The target was a DUF4180 domain-containing protein from Actinomycetes.

Target sequence: MADVLEERAGVPVLVCDPAGPPVATTEQALDLIGGAAWGGAQVVALPAERLDPSFFALGTRFAGDVMQKFVNYRLRLVVVGDISAHLAASGALRALVAESNRHEHIWFVPDLAALDARLAA

Starting nanobody (VHH), numbered sequentially rather than by an antibody scheme: QVQLQESGGGLVQAGGSLRLSCAVSGITVSSNFMYWYRQAPGKQRELVAIIALYGTTDYADSAKGRFTISRDNTKNTVYLQMDNLKPEDTAVYYCNANWDGSDYWGQGTQVTVSS

Predicted complex (target, then binder):
Amino acid sequence: MADVLEERAGVPVLVCDPAGPPVATTEQALDLIGGAAWGGAQVVALPAERLDPSFFALGTRFAGDVMQKFVNYRLRLVVVGDISAHLAASGALRALVAESNRHEHIWFVPDLAALDARLAA
Amino acid sequence: QVQLQESGGGLVQAGGSLRLSCAVSGITVSSNFMYWYRQAPGKQRELVAIIALYGTTDYADSAKGRFTISRDNTKNTVYLQMDNLKPEDTAVYYCNANWDGSDYWGQGTQVTVSS
């Protein structure tokens, strides 16, 4: 399977394949961002399982670097899937996820249906 | 381009307080994770505090309950309020950001806590 650009609630969303290559380095994140931007996406829906676990440990700085890239390239990032194990391990991550979801650029949602509902709102 | 400049360090007695500042240019503190690190003589640089996108914070165990990271978006400045200082807090304190794949560090500011 491959990442697919789809229109969801009127928004061009790159729906990333859970079985696609990992995003564990800044270079891999930039490759994804570049492809999304070239293809005309405004939102990247990235399955949580493609992100290296270091993304969810704030002290590694990986989350900060990735999120900043999306902001700079004016692409919205939506992390899709169950991250409950990560949330249980880190109160700081829980706070970050809650605050990000109150803004527009970075979202954490359980599934694509939740993404669609938020985009339609 | 990206520059970070720490200030506010000095000599203080144990139990005292200091407020460190990190003036930032070339990037916007509200759009970036910002970090405080410290390095004592002969030790590895260690993470002290994080302020994440949208203002959520995290701390090393050694800093919890005593240190507070904050920022002023209008001055593009990050702060570290350090209370109840201990001799083991003696170190050079560094402000840090990662931008466009590169790490940026300030020059550091010395904090010395006497007993």

Every structure and binding outcome described here was computed, and none was measured.

## Variant 1: T56V

Binder Thr56, in CDR2, lay against target Ala95 and Leu96. The T56V mutation raised predicted affinity and was carried forward. Valine kept both contacts and also reached target Glu99. Exchanging a hydroxyl for a methyl group probably suited this largely nonpolar patch of helix.

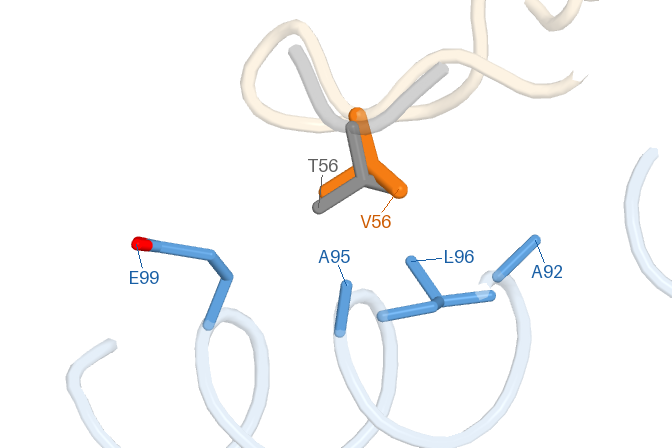
T56V beside target Ala92, Ala95, Leu96 and Glu99, with the old side chain gray, the new one orange and target residues blue, as in all close-ups. Dashes in these pictures mark polar contacts in a single prediction; the discussion ignores those that don't recur across predictions.

## Variant 2: A52W

Binder Ala52, in CDR2, only grazed target Leu96. A52W rendered the binder far less potent at binding in the prediction. Tryptophan contacted target Leu58, Ala63, Gly64 and Leu96, and binder Asn96 gained a hydrogen bond to target Arg61. However, binder Phe33, Ile50 and Leu53 each lost packing, suggesting that the bulky ring displaced its neighbors.

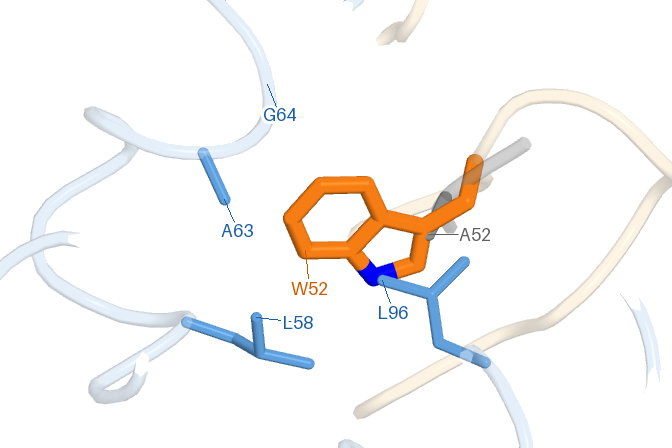
A52W with target Leu58, Ala63, Gly64 and Leu96.

## Variant 3: D58I

Binder Asp58, in CDR2, rested on target Ala92. Introduced into the running best, D58I produced a large loss in predicted binding. Isoleucine added contact with target Leu58. At target Gln68, binder Phe33 gained a backbone hydrogen bond while binder Trp99 lost its packing. These modest shifts did not explain the size of the loss.

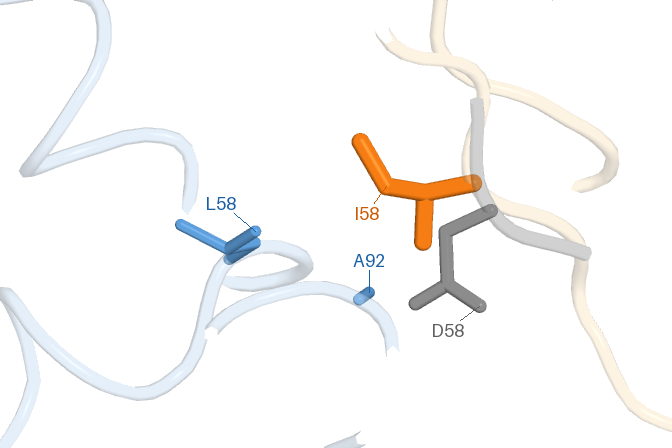
D58I with target Leu58 and Ala92.

## Variant 4: D100F

Binder Asp100, in CDR3, made only marginal contact with target Asp65, Gln68 and Lys69. With D100F, modelled binding improved, and this variant became the running best. Phenylalanine settled against target Asn72 and Tyr73, probably supplying a broad packing surface that aspartate lacked. Binder Ser31 and Phe33 gained backbone hydrogen bonds to target Gln68, and binder Asn96 bonded to target Arg61, although binder Phe33, Leu53 and Asn98 gave up some packing.

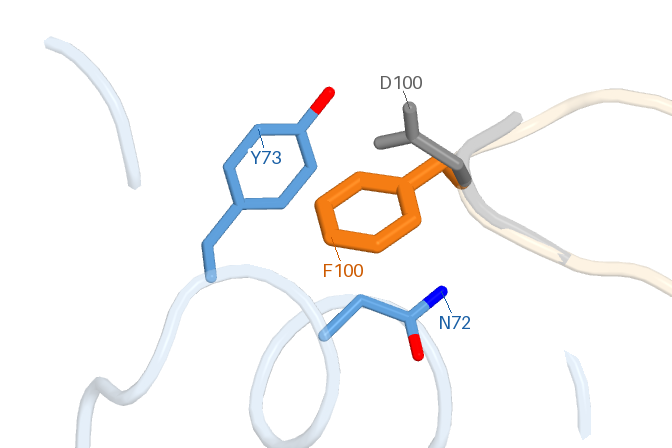
D100F with target Asn72 and Tyr73, the old binder superimposed on the new pose.

## Variant 5: L53Y

Binder Leu53, in CDR2, now sat loosely near target Met67, Val71, Leu96 and Ile106. L53Y was predicted to make the nanobody bind worse. Tyrosine pressed against target Met67 and Val71 and hydrogen-bonded to the Gln68 backbone. Binder Ser31 and Phe33 lost their hydrogen bonds to that glutamine, and binder Asn32 its packing, so the larger ring may have pushed CDR1 out of place.

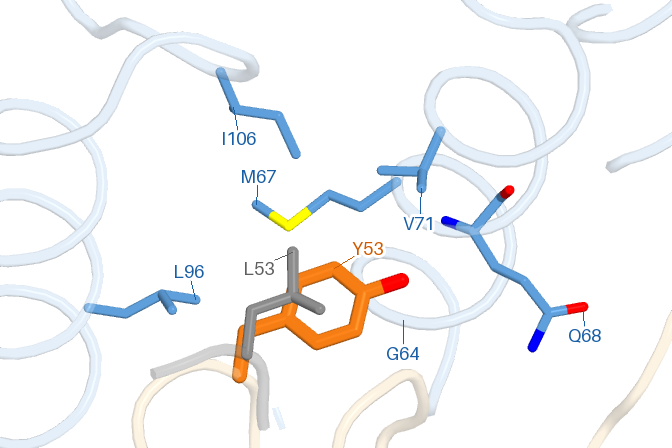
L53Y with target Gly64, Met67, Gln68, Val71, Leu96 and Ile106.

## Variant 6: I50H and G101K

Binder Ile50, in CDR2, contacted target Leu58, while binder Gly101, in CDR3, brushed target Lys69. The I50H/G101K form was predicted to grip the target far less tightly. It could not be placed reliably on the target. A polar ring beside leucine or a positive charge near lysine could have been responsible, but the mutations were not separated.

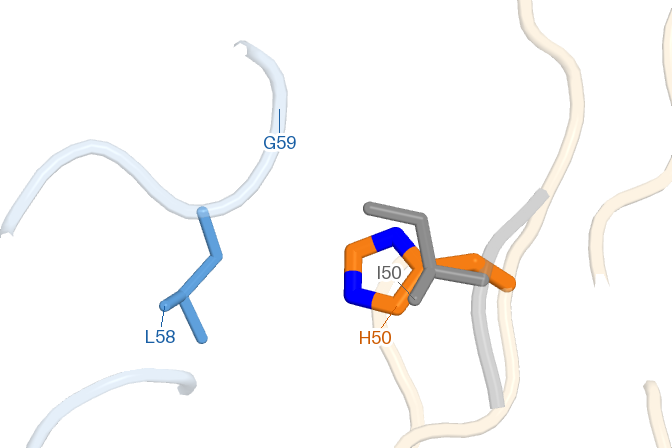
I50H with target Leu58 and Gly59.

## Variant 7: Y35R

Binder Tyr35, in CDR1, lay against target Arg61. Y35R sharply lowered predicted affinity. The new arginine still contacted target Arg61 and hydrogen-bonded to the backbone of target Thr60, but binder Ile50 and Val56 lost contact with target Leu58 and Glu99, respectively. Replacing an aromatic ring with a positive charge beside another arginine was probably unfavorable.

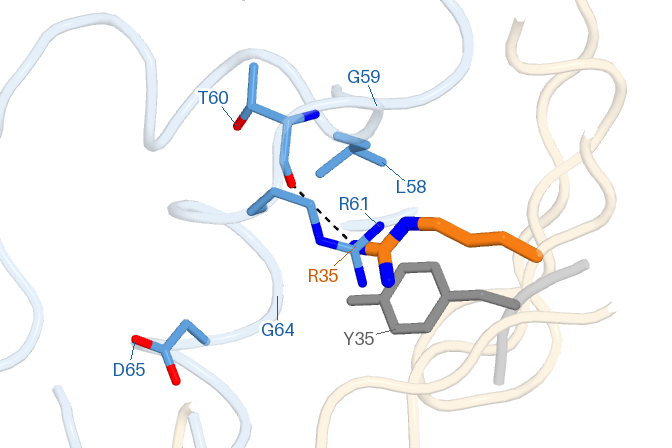
Y35R with target Leu58, Gly59, Thr60, Arg61, Gly64 and Asp65.

## Variant 8: F33Y and Y35N

In CDR1, binder Phe33 covered target Gly64 and Met67 and made a backbone hydrogen bond to Gln68, while binder Tyr35 met target Arg61. Together, F33Y and Y35N rendered the binder much less potent in the prediction. No dependable arrangement of the complex emerged. Adding a hydroxyl at a nonpolar site or removing the ring beside Arg61 could each have been costly.

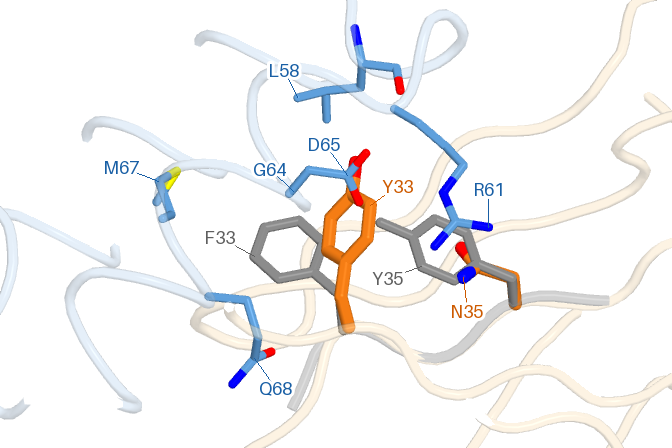
F33Y and Y35N superimposed on the earlier design's pose, with target Leu58, Arg61, Gly64, Asp65, Met67 and Gln68.

## Variant 9: I50V and D58G

Binder Ile50 and Asp58 both touched target Leu58, and the aspartate also touched target Ala92. In the running best, I50V with D58G produced a large loss in computed binding. The binding geometry became uncertain. Both mutations removed side-chain atoms near the same target leucine, which may have left it poorly covered.

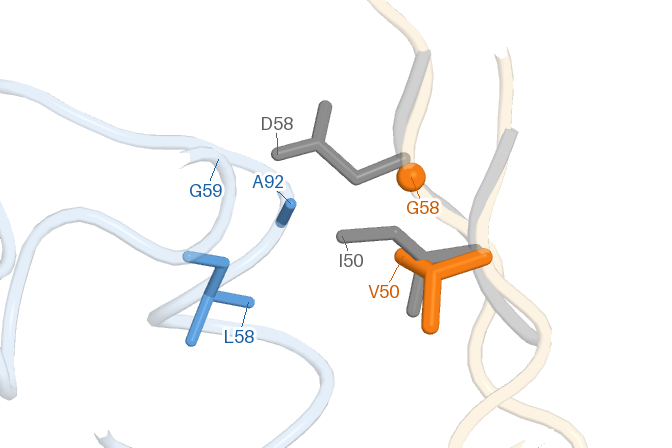
I50V and D58G with target Leu58, Gly59 and Ala92.

## Variant 10: I50W and F100V

Binder Ile50 contacted target Leu58, and binder Phe100 contacted target Asn72 and Tyr73. With I50W and F100V, predicted binding worsened greatly. Tryptophan still met target Leu58, whereas valine only skimmed target Lys69 and Asn72. The lost aromatic packing was a plausible cause, although crowding by tryptophan could not be excluded.

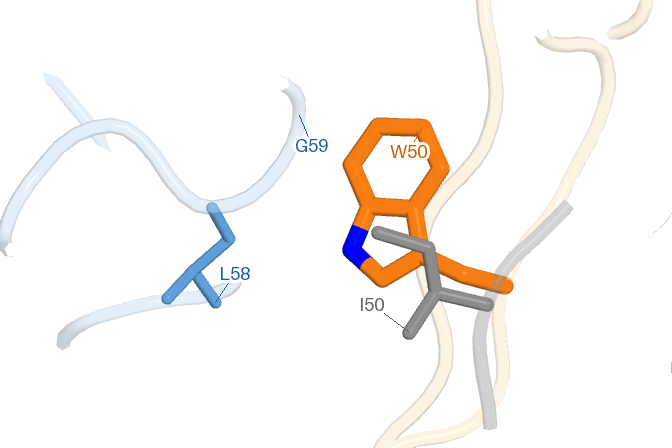
I50W with target Leu58 and Gly59.

## Variant 11: N32T and T57M

Binder Asn32, in CDR1, both contacted and hydrogen-bonded to target Gln68, while binder Thr57, in CDR2, scarcely reached target Ala92. N32T with T57M was predicted to make little difference to binding, and the pair was not retained. Threonine kept the packing without the hydrogen bond, and methionine remained peripheral. That bond appeared dispensable, unless the mutations offset each other.

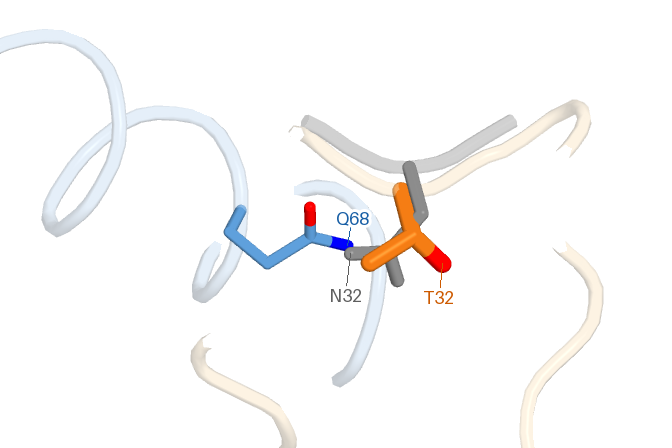
N32T with target Gln68.

## Variant 12: N32P

This mutation replaced the same binder asparagine beside target Gln68. The N32P form was predicted to hold the target far less tightly. Proline still touched Gln68, and binder Asn98 regained contact with target Asp65. However, the hydrogen bond from binder position 32 disappeared along with the backbone bonds from Ser31 and Phe33. Given the tolerance of threonine, proline's constraint on the loop backbone was the likely cause.

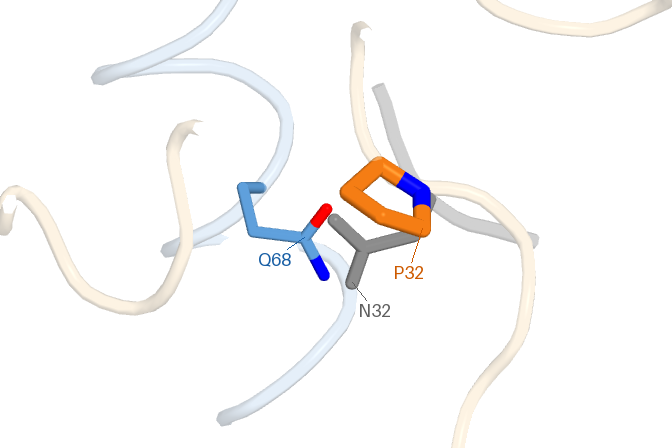
N32P with target Gln68.

## Variant 13: D58V

Binder Asp58 lay against target Leu58 and Ala92. D58V lowered predicted affinity. Valine kept only the leucine contact, and binder Ile50 lost its own contact with that residue. Taken with D58I, this suggested that branched hydrophobic side chains fitted here less well than aspartate.

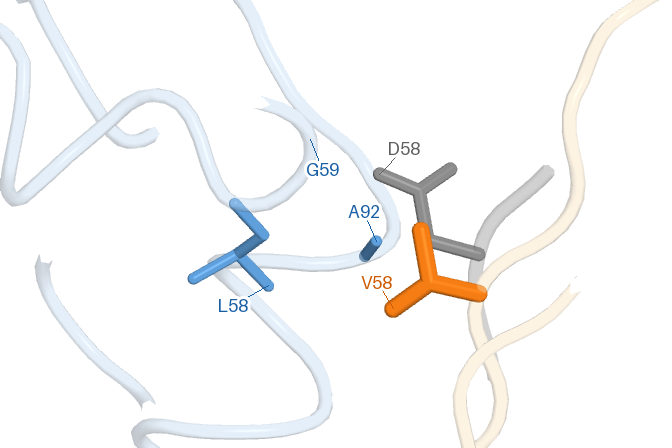
D58V with target Leu58, Gly59 and Ala92.

## Variant 14: Y35F and G101A

Binder Tyr35 rested on target Arg61, and binder Gly101 lay just within reach of target Lys69. Y35F with G101A left the binder far less potent in the model. Despite the small chemical changes, no trustworthy pose was obtained. The tyrosine hydroxyl or the glycine's flexibility may have mattered, but the earlier contacts did not settle the question.

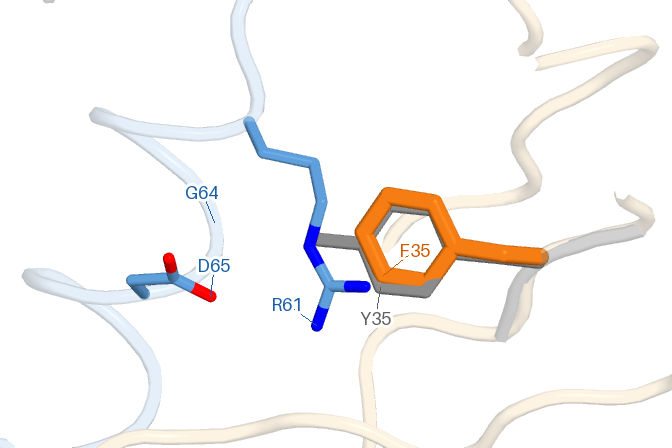
Y35F superimposed on the earlier design's pose, with target Arg61, Gly64 and Asp65.

## Variant 15: Y54T and N98W

Binder Tyr54, in CDR2, spanned target Glu99, Ser100 and His103, while binder Asn98, in CDR3, lightly touched target Arg61, Asp65 and Gln68. Introducing Y54T and N98W produced a large drop in predicted binding. The binder's placement was unresolved. Threonine was probably too short to cover the tyrosine's site, and tryptophan may have crowded a polar region; neither was tested alone.

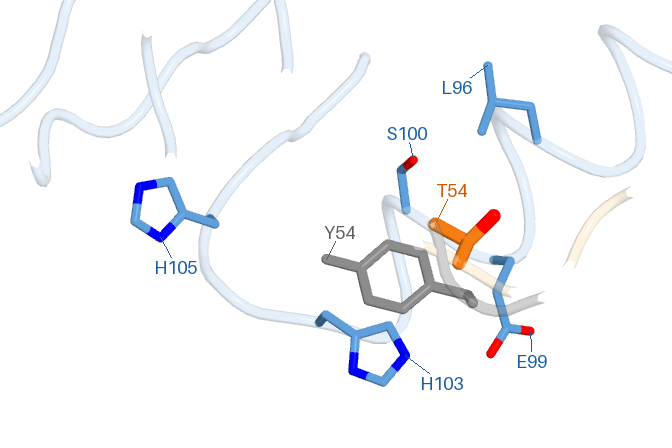
Y54T with target Leu96, Glu99, Ser100, His103 and His105.

## Variant 16: W99Y and G101L

In CDR3, binder Trp99 lay on target Asn72, and binder Gly101 had little contact beyond grazing target Lys69. With W99Y and G101L, predicted binding improved, and both were carried forward. Tyrosine kept the Asn72 contact, and leucine reached target Leu30. Binder Asn98 gained a hydrogen bond to target Lys69, and the binder Phe100 backbone bonded to target Lys69 and Asn72. The pair probably reseated the loop, though neither mutation could be credited alone. Glycine was evidently not required at position 101 in this setting.

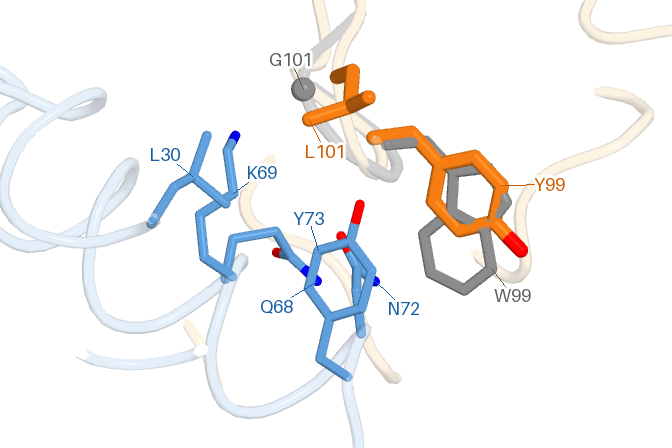
W99Y and G101L with target Leu30, Gln68, Lys69, Asn72 and Tyr73.

## Variant 17: S31T

Binder Ser31, in CDR1, made a backbone hydrogen bond to target Gln68. S31T left modelled binding about the same and was not retained. Threonine preserved the bond, as expected for an interaction that did not use the side chain.

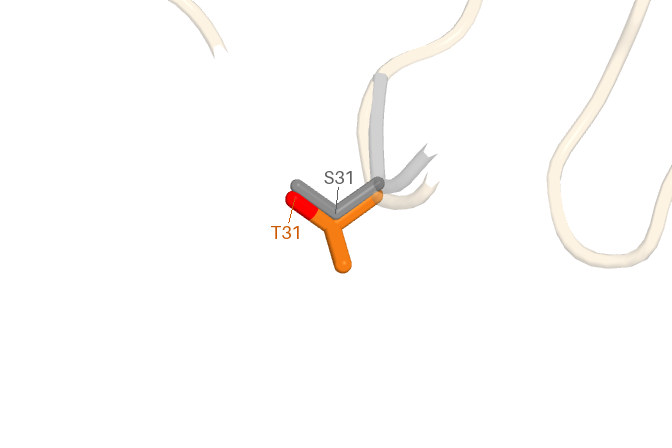
S31T, with no target residue close enough to be drawn.

## Variant 18: L53V

Binder Leu53 bordered target Met67, Val71, Leu96 and Ile106 without packing closely. The L53V form was predicted to grip the target less tightly. Valine withdrew from this hydrophobic cluster and only brushed target Gln68. Since tyrosine had also fared worse, leucine probably offered enough reach without crowding.

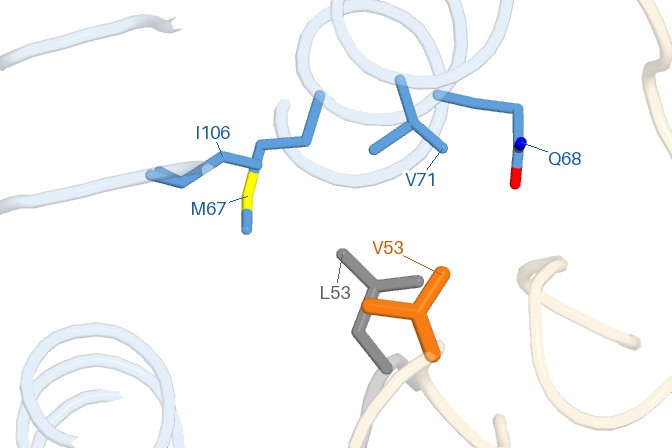
L53V with target Met67, Gln68, Val71 and Ile106.

## Final design and target preferences

The best design overall was variant 16, carrying T56V, W99Y, D100F and G101L. It was predicted to bind far better than the starting nanobody, with a confidently modelled interface.

Final sequence: QVQLQESGGGLVQAGGSLRLSCAVSGITVSSNFMYWYRQAPGKQRELVAIIALYGVTDYADSAKGRFTISRDNTKNTVYLQMDNLKPEDTAVYYCNANYFLSDYWGQGTQVTVSS

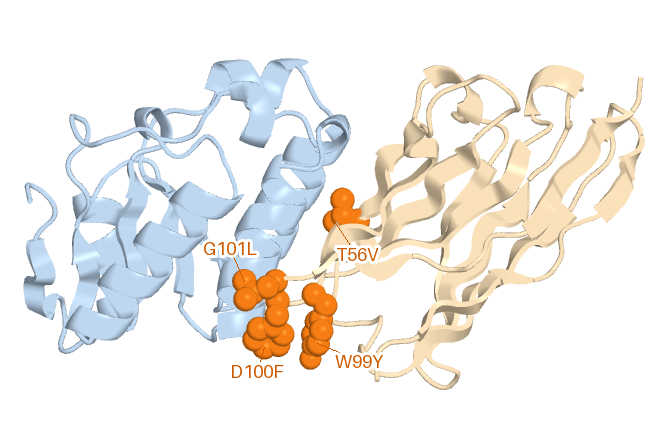
The whole final complex, with the target pale blue, the binder pale orange and side chains that differ from the start as orange spheres.

In CDR3, the predictions favored an aromatic ring at binder position 100 against target Asn72 and Tyr73, together with the Tyr99/Leu101 pair, which extended the interface to target Leu30. In CDR2, they favored a small hydrophobic side chain at 56 over target Ala95 and Leu96, leucine at 53 and aspartate at 58. Binder Ile50 on target Leu58, Tyr54 near target His103 and Phe33 over target Gly64 and Met67 also carried packing, although they were changed only in paired mutations.

Polar contacts centered on two target residues. Arg61 was met by packing from binder Tyr35, hydrogen bonds from Tyr37 and Asn96, and a salt bridge from Asp103. Gln68 was held by binder residues 31 to 33, largely through their backbone, and threonine was tolerated at 31 and, alongside T57M, at 32.

The predictions disfavored proline at binder position 32, arginine at 35, a bulky ring at 52, tyrosine or valine at 53, and branched hydrophobic residues at 58. Overall, they favored new packing that preserved the neighboring contacts, especially the backbone hydrogen bonds to target Gln68.